The site on this BlaI/MecI/CopY family transcriptional regulator from Eubacteriales posed a problem of mixed chemistry. Its loops, strands and helix segments placed acidic, basic and neutral polar groups beside a few greasy side chains, and a binder had to cover them without stranding polar atoms away from water. All structures and binding effects described here were computed, and none was measured.

Target sequence: MEDTRLGVVESRFADIIWQHEPLTSGELVKLCGEELEWKKSTTYTVLKKLCDKGIFQNQNGMVTSRISKQELHAAQSRKFVEDTFEGSLPAFIAAFATQKALSQGEIAEIRRMIDGFDEKRKR

Starting binder, a 114-residue nanobody: QVQLVESGGGLVQAGGSLRLSCAASGSISSKNIVGWYRQAPGKQRELVAAIRRFGPDKYADSVKGRFTLSRDNAKNTVYLQMNSLKPEDTAVYYCNVSGADNYWGQGTQVTVSS

In silico complex, binder last:
């Protein structure tokens, strides 16, 4: 998966597939017409683009995802940190927190997540 | 590589029941979509039922209320309970596991006599 970036409109399209899969391309065209006001040609064009990126697949008119929303978000997050912060998660967190302090709830949850990673490492 | 083996097909009278099984050679996780498809002679393959990643199980309108999905994660097996079978249900039934890769079984024949 070399390029996982999605524009805002493509993200809405992807959500339709993740919410309704498995679905026919005809069902997808109908949903995109209703929810995004897309023409049929637009739906097929964007579907092909995202299939070429390896995010979705279309087998004989049946559309499913190859990666989950969570997996895509993880890949996007990893790529962003690599590209902008030279792979430094602490640098990303520091930059994020510069304009808005983390809440105590956020801090506690992050601490629990870090503790969970330590448990995996011990195992 | 996941290999899928369907079983449980056969000949049954209209109104009868069959239970199809799809046994996987590897783990089927919540990240996968497991679906049953069917193809009658001269027709396109159609979705019958699917266990989705999110949301309730999906059923084709023609089988709602008659067919039920279930799974046994310990055996890596998904089942399709087919009740109140009709001649129109006659088809080859295929198991599909979709994820990063897409796997299909060889199919099992279901024939419903009137």
């Amino acid at each position: 998966m070399e390029d996982t970036r999605l524009g805002v409109v493509e993200s809405r399209f992807a959500d339709i597939i993740w919410q309704h899969e498995p679905l026919t391309s005809g069902e997808l065209v109908k949903l995109c017409g209703e929810e995004l006001e897309w023409k049929k040609s637009t739906t097929y064009t964007v579907l092909k683009k995202l299939c070429d990126k390896g995010i979705f697949q279309n087998q004989n008119g049946m559309v499913t995802s190859r990666i989950s929303k969570q997996e895509l978000h993880a890949a996007q997050s990893r790529k962003f940190v690599e590209d902008t912060f030279e792979g430094s998660l602490p640098a990303f967190i520091a930059a994020f927190a510069t304009q808005k302090a983390l809440s105590q709830g956020e801090i506690a949850e992050i601490r629990r997540m870090i503790d969970g990673f330590d448990e995996k490492r011990k195992r | 590589q996941v290999q899928l083996v369907e079983s449980g097909g056969g000949l049954v009278q209209a109104g009868g029941s069959l239970r199809l099984s799809c046994a996987a050679s590897g783990s089927i996780s919540s990240k996968n979509i497991v679906g049953w498809y069917r193809q009658a002679p001269g027709k396109q393959r159609e979705l019958v039922a699917a266990i989705r990643r999110f949301g309730p199980d999906k059923y084709a309108d023609s089988v709602k209320g008659r067919f039920t999905l279930s799974r046994d994660n310990a055996k890596n097996t998904v089942y399709l309970q087919m009740n109140s079978l009709k001649p129109e249900d006659t088809a080859v039934y295929y198991c599909n596991v979709s994820g990063a890769d897409n796997y299909w079984g060889q199919g099992t024949q279901v024939t419903v006599s009137s």

Numbering runs sequentially along each chain, without an antibody scheme. Every swap was made in the binder, and each variant was built on and compared with the baseline, the best design up to that point.

## Variant 1: N32Q/F54G

Carrying N32Q/F54G, the binder was predicted to attach more firmly. Position 32 in CDR1 had no steady contact before or after, and F54 in CDR2 had only grazed target Q70, which glycine no longer reached. The pose shifted, and binder N102 gained a hydrogen bond to target Q57. The benefit may have come from that repositioning, though neither swap could be credited alone. Both entered the baseline.

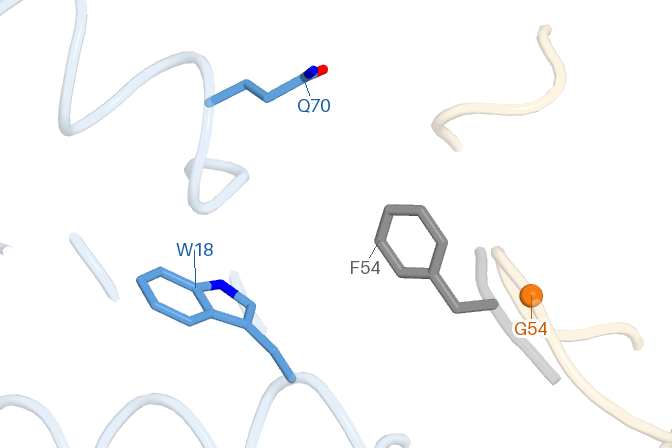
Close-up of F54G with target W18 and Q70, showing the old side chain in gray, the new one in orange and target residues in blue. Only one of the repeated predictions is pictured each time, with dashes for its possible hydrogen bonds; some don't hold up in repeat predictions, and the text doesn't count them.

## Variant 2: R52D

With R52D, modelled binding dropped sharply. R52 in CDR2 had hydrogen-bonded to the backbone of target Q19 and lain against P22, whereas the variant could not be placed reliably. Aspartate is short and cannot donate to a backbone carbonyl, and it probably also brought unwelcome negative charge near target E21.

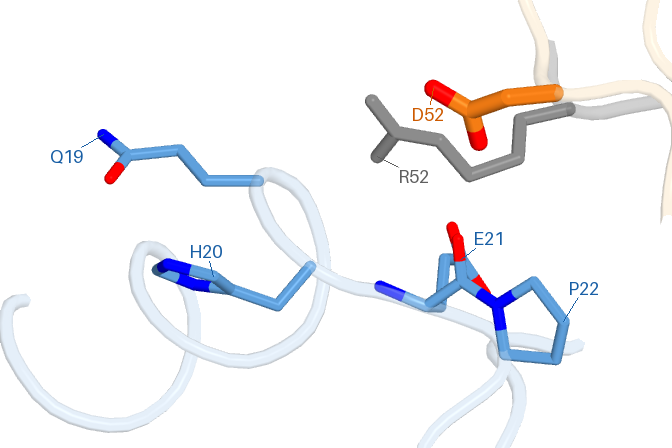
R52D laid onto the earlier design's pose, with target Q19, H20, E21 and P22.

## Variant 3: A50S

Incorporating A50S greatly reduced predicted affinity. Serine still touched target P22 from CDR2, as alanine had, but binder R52 lost its packing there and R53 lost its bond to the target S65 backbone. New packing between binder K31 and target E71 did not compensate. A hydroxyl against the nonpolar proline ring plausibly cost hydration and unsettled its neighbors.

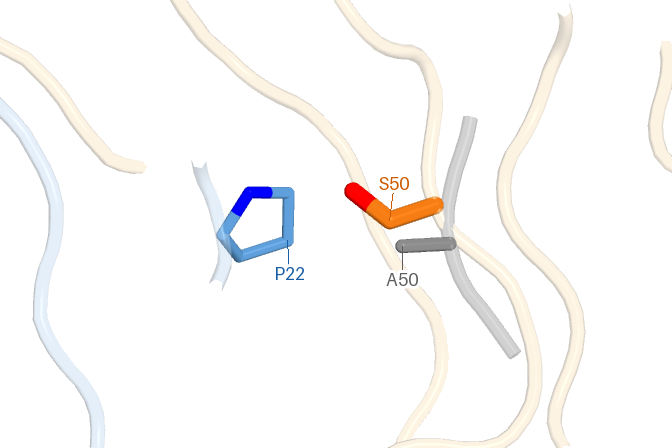
A50S beside target P22.

## Variant 4: G99L

The G99L variant was expected to bind far less avidly than the baseline. G99 in CDR3 had made a backbone hydrogen bond to target Q57. Leucine lost it and merely brushed Q57, S65, R66 and I67, suggesting that the bond depended on glycine's small size or backbone freedom.

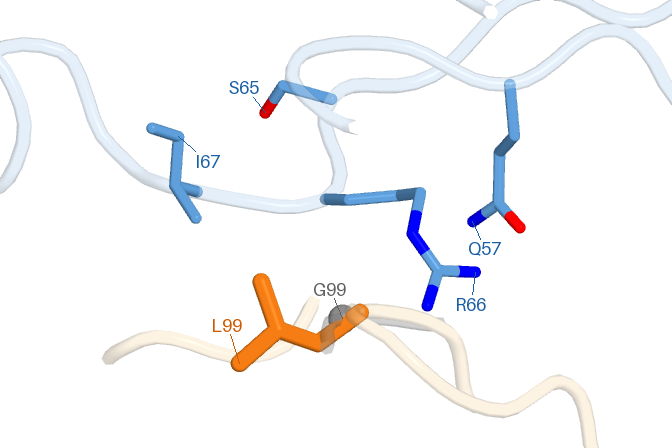
G99L with target Q57, S65, R66 and I67.

## Variant 5: I33L

When I33L was introduced into CDR1, computed binding was much weakened. Leucine kept isoleucine's packing against target E21 and P22 and also reached T64, so the contacts did not explain the loss. Isoleucine's branch close to the backbone may simply have fitted better.

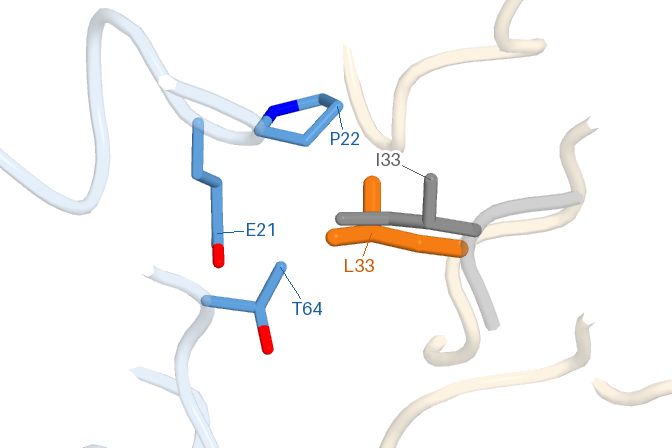
I33L with target E21, P22 and T64.

## Variant 6: R52E/K58R

R52E/K58R gave a binder predicted to bind far more weakly, and no dependable arrangement emerged. In the baseline, R52 had engaged target Q19 and P22, while K58, also in CDR2, had bonded to the backbone of target H20 and P22 and formed a salt bridge with E27. The acid at 52 echoed R52D and might have been enough, leaving the effect of K58R unknown.

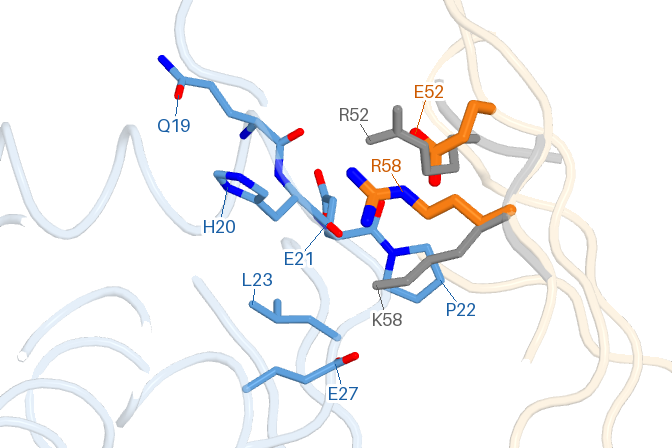
R52E/K58R laid onto the earlier design's pose, with target Q19 through L23 and E27.

## Variant 7: K58N

Carrying K58N, the binder was expected to attach much less firmly, and its placement became uncertain. Asparagine can donate hydrogen bonds, but it probably lacked the reach for the target H20 and P22 backbone, and it had no charge to pair with E27.

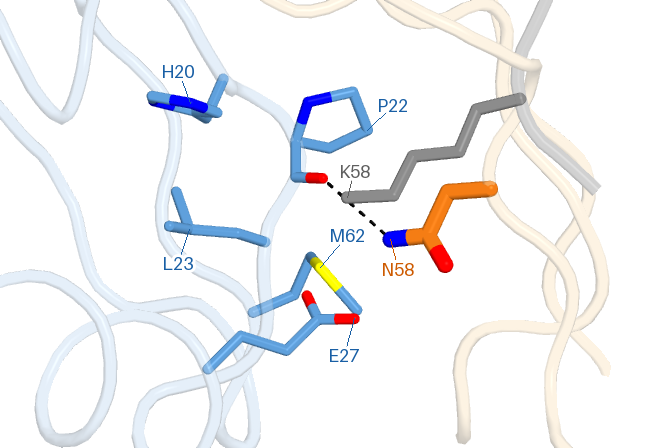
K58N with target H20, P22, L23, E27 and M62.

## Variant 8: K31N/N102I

With K31N/N102I, binding rose in the model. In CDR1, K31 had by then only skimmed target E71, whereas asparagine hydrogen-bonded to it. In CDR3, isoleucine traded N102's hydrogen bond to target Q57 for packing against Q57 and Q59, and framework W104 regained a bond to Q59. Glutamine's methylene groups can support a hydrophobic neighbor, but either swap could have driven the gain. Both were carried forward.

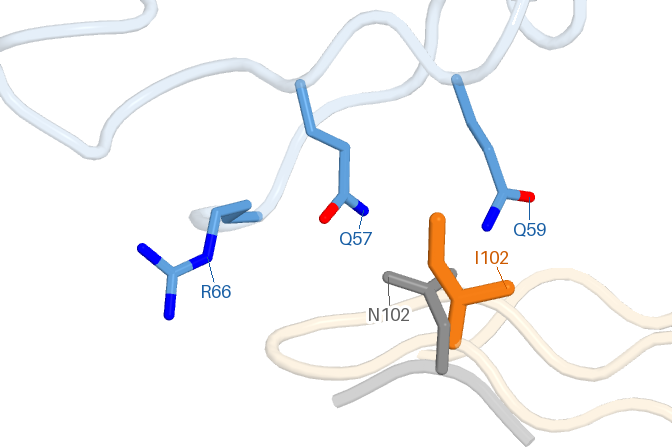
N102I with target Q57, Q59 and R66.

## Variant 9: I33A/I102T

Incorporating I33A/I102T cut predicted affinity steeply. Alanine lost hold of target E21 and P22, and threonine replaced packing on Q57 and Q59 with a hydrogen bond to Q57. Binder A100 gained a backbone bond to target R66, but S98, G99 and W104 lost their respective links to target T64, Q57 and Q59. Shrinking both hydrophobic side chains apparently loosened the wider interface.

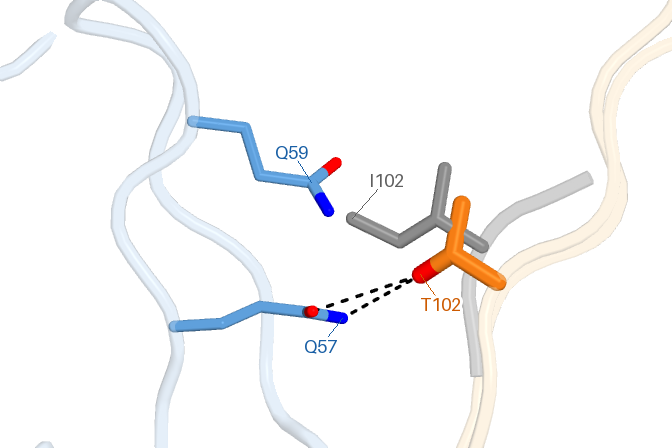
I102T with target Q57 and Q59.

## Variant 10: N31D/R53I

The N31D/R53I variant was predicted to bind far less avidly and settled into no trustworthy pose. N31 had bonded to target E71, and R53 in CDR2 had paired with target E21 while bonding to and packing against S65. Aspartate may have repelled E71, and isoleucine could not reproduce arginine's polar contacts, but their effects were not separated.

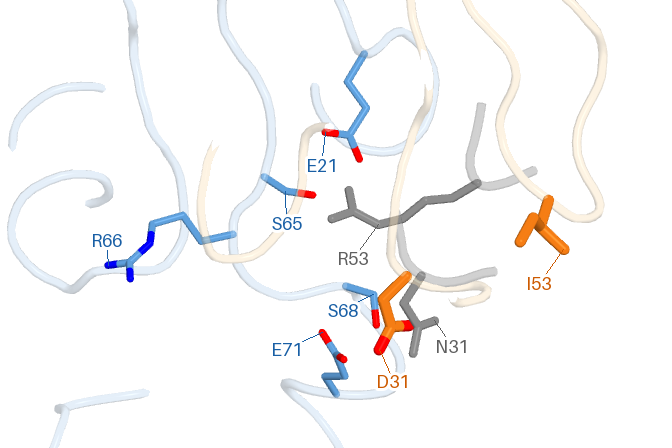
N31D/R53I laid onto the earlier design's pose, with target E21, S65, R66, S68 and E71.

## Variant 11: I33L/A100L

When I33L/A100L was introduced, modelled binding was weakened. L100 in CDR3 added packing and further backbone bonding to target R66. However, L33 touched target T64 in place of P22, and binder R53 lost its bond to the S65 backbone. I33L had been harmful alone, making it the likelier cause.

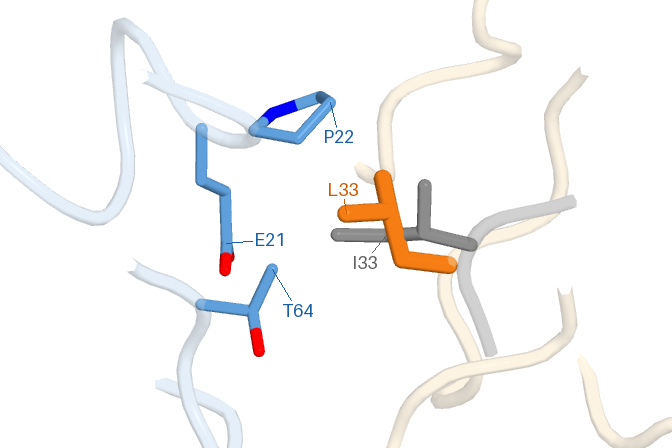
I33L with target E21, P22 and T64.

## Variant 12: R53A/A100D

R53A/A100D gave a binder computed to bind far more weakly. D100 formed a salt bridge and extra backbone bonding with target R66, while A53 gave up arginine's contacts with target E21 and S65. A new ion pair was no guarantee of improvement, although which swap did the damage remained unclear.

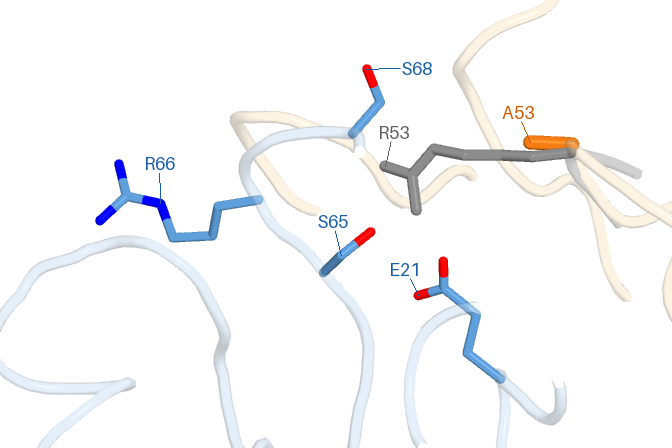
R53A with target E21, S65, R66 and S68.

## Variant 13: K58E/S98I

Carrying K58E/S98I, the binder was predicted to attach much less firmly, with no credible docking position. Glutamate could not replace lysine's bonds to the target backbone and would be expected to repel target E27. S98 in CDR3 had rested against target T64, where isoleucine might have been too bulky, but K58N had already shown that losing the lysine could suffice.

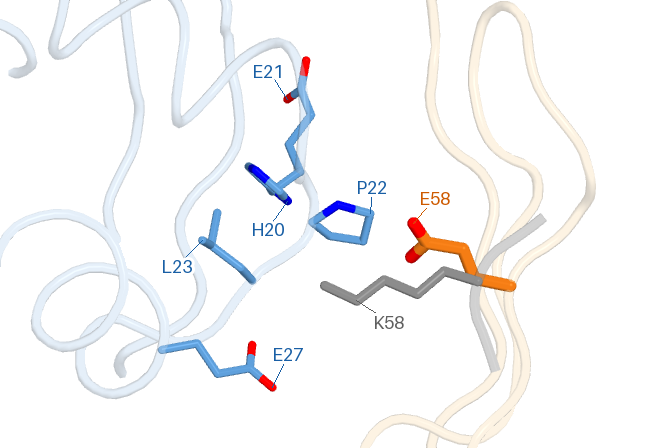
K58E with target H20 through L23 and E27.

## Variant 14: R53M/A100F

With R53M/A100F, modelled binding held about steady, and the baseline was retained. Methionine lost the contacts with target E21 and S65 and only grazed Q70. F100 kept the backbone bond to target R66 and packed against it, while binder D101 gained a salt bridge to R66. Either these gains offset the loss, or R53 mattered less than its contacts implied.

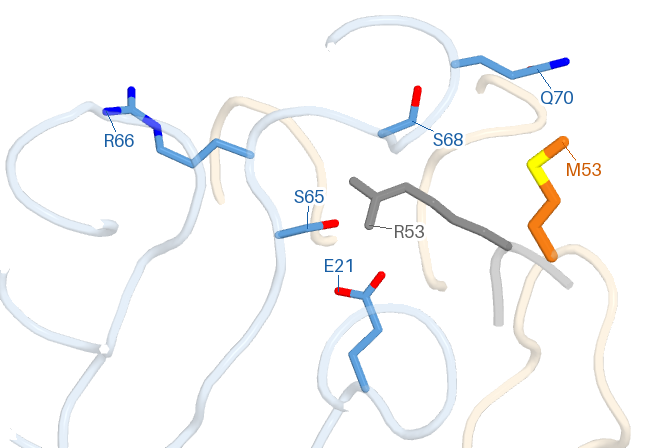
R53M with target E21, S65, R66, S68 and Q70.

## Variant 15: N31Y

Incorporating N31Y boosted predicted affinity, and the variant became the baseline. Tyrosine lost asparagine's bond to target E71 and made no steady contact itself. Binder Q32 now bonded to target S65 and packed against S68, and R52 gained a bond to the target E21 backbone, while R53 lost its salt bridge to E21 and hydrogen bonds to S65. The benefit seemed indirect, perhaps through reseating CDR1.

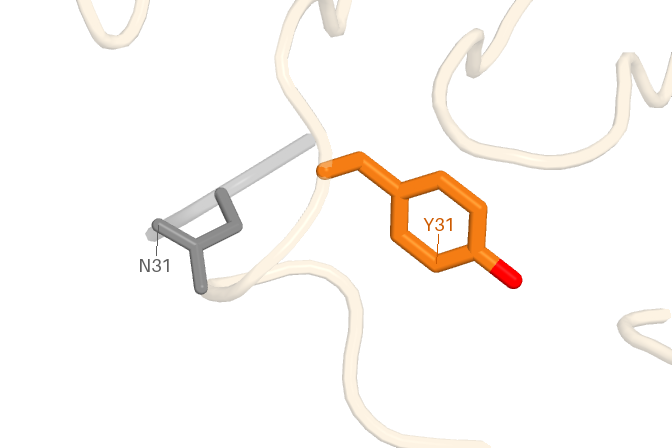
N31Y with the old binder laid onto the new pose and no target residue close enough to draw.

## Variant 16: A50N/R52Y

The A50N/R52Y variant was expected to bind far less avidly, and its position on the target was unresolved. Both original residues had packed against target P22, and R52 had bonded to the Q19 and E21 backbone. Asparagine probably crowded the proline with a polar group, and tyrosine lacked arginine's charge and flexible reach. Either could have been responsible.

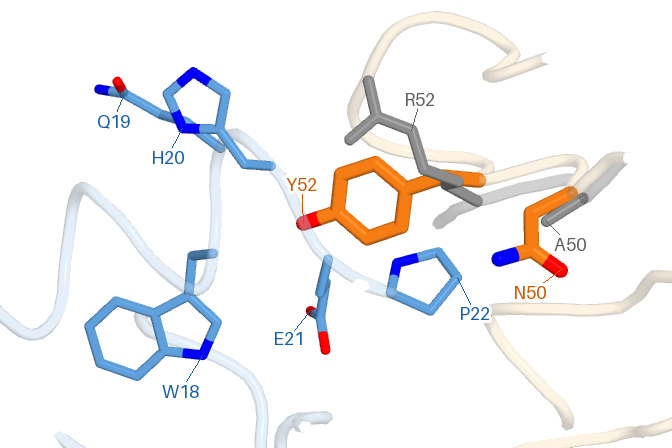
A50N/R52Y laid onto the earlier design's pose, with target W18 through P22.

## Variant 17: G99Y

When G99Y was introduced, predicted binding was severely weakened. Like leucine, tyrosine lost the backbone bond to target Q57, and it made only glancing contact with Q57, S65, R66 and E71. Binder S98 gained hydrogen bonds to target Q57 and T64, and I33 reached T64, but these did not make up for what looked like a poor fit.

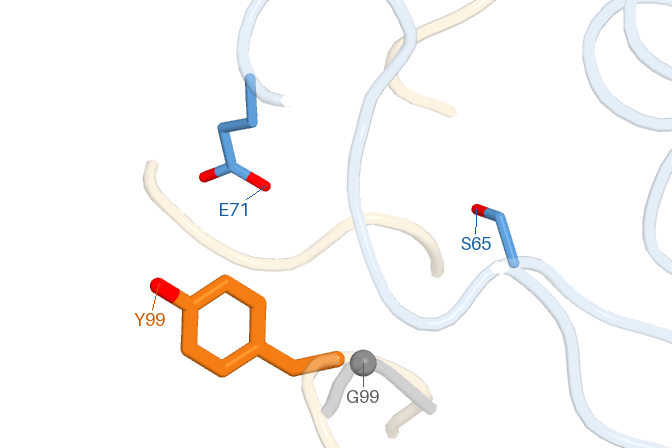
G99Y with target S65 and E71.

## What the predictions favored

The best design was variant 15, which differed from the start by K31Y/N32Q/F54G/N102I. It was predicted to bind far better than the starting nanobody, with moderate confidence in the modelled interface.

Final sequence: QVQLVESGGGLVQAGGSLRLSCAASGSISSYQIVGWYRQAPGKQRELVAAIRRGGPDKYADSVKGRFTLSRDNAKNTVYLQMNSLKPEDTAVYYCNVSGADIYWGQGTQVTVSS

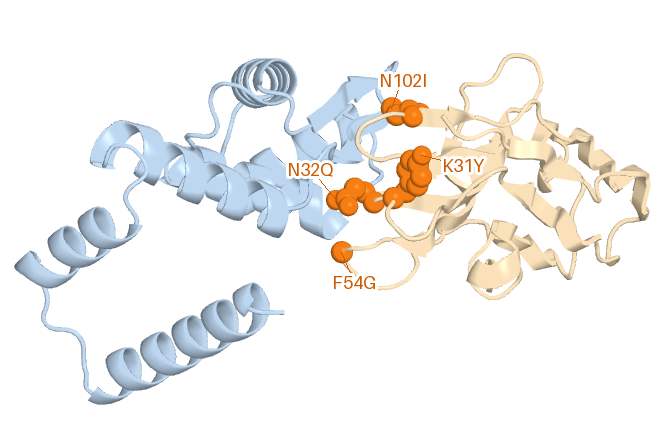
The final complex, with the target in pale blue, the binder in pale orange and side chains that differ from the start as orange spheres.

Around target P22, the predictions favored nonpolar cover from binder I33, A50 and L47, with long, positive R52 and K58 bonding to the backbone of target Q19 through P22. Along the target strands, they favored glycine at binder 99 and supported hydrophobic packing by I102 against Q57, Q59 and M62, joined by Y37 and W104 at M62 and S98 at T64. Binder Q32 supplied a polar partner for target S65, and A100 reached R66 through its backbone. Position 31 did best as tyrosine despite lacking steady contact, and R53 could be replaced without net loss in one pairing.

The predictions argued against acids at binder 52 or 58, a shorter neutral residue at 58, polar groups at 50, bulk at 99, and even the conservative change from isoleucine to leucine at 33.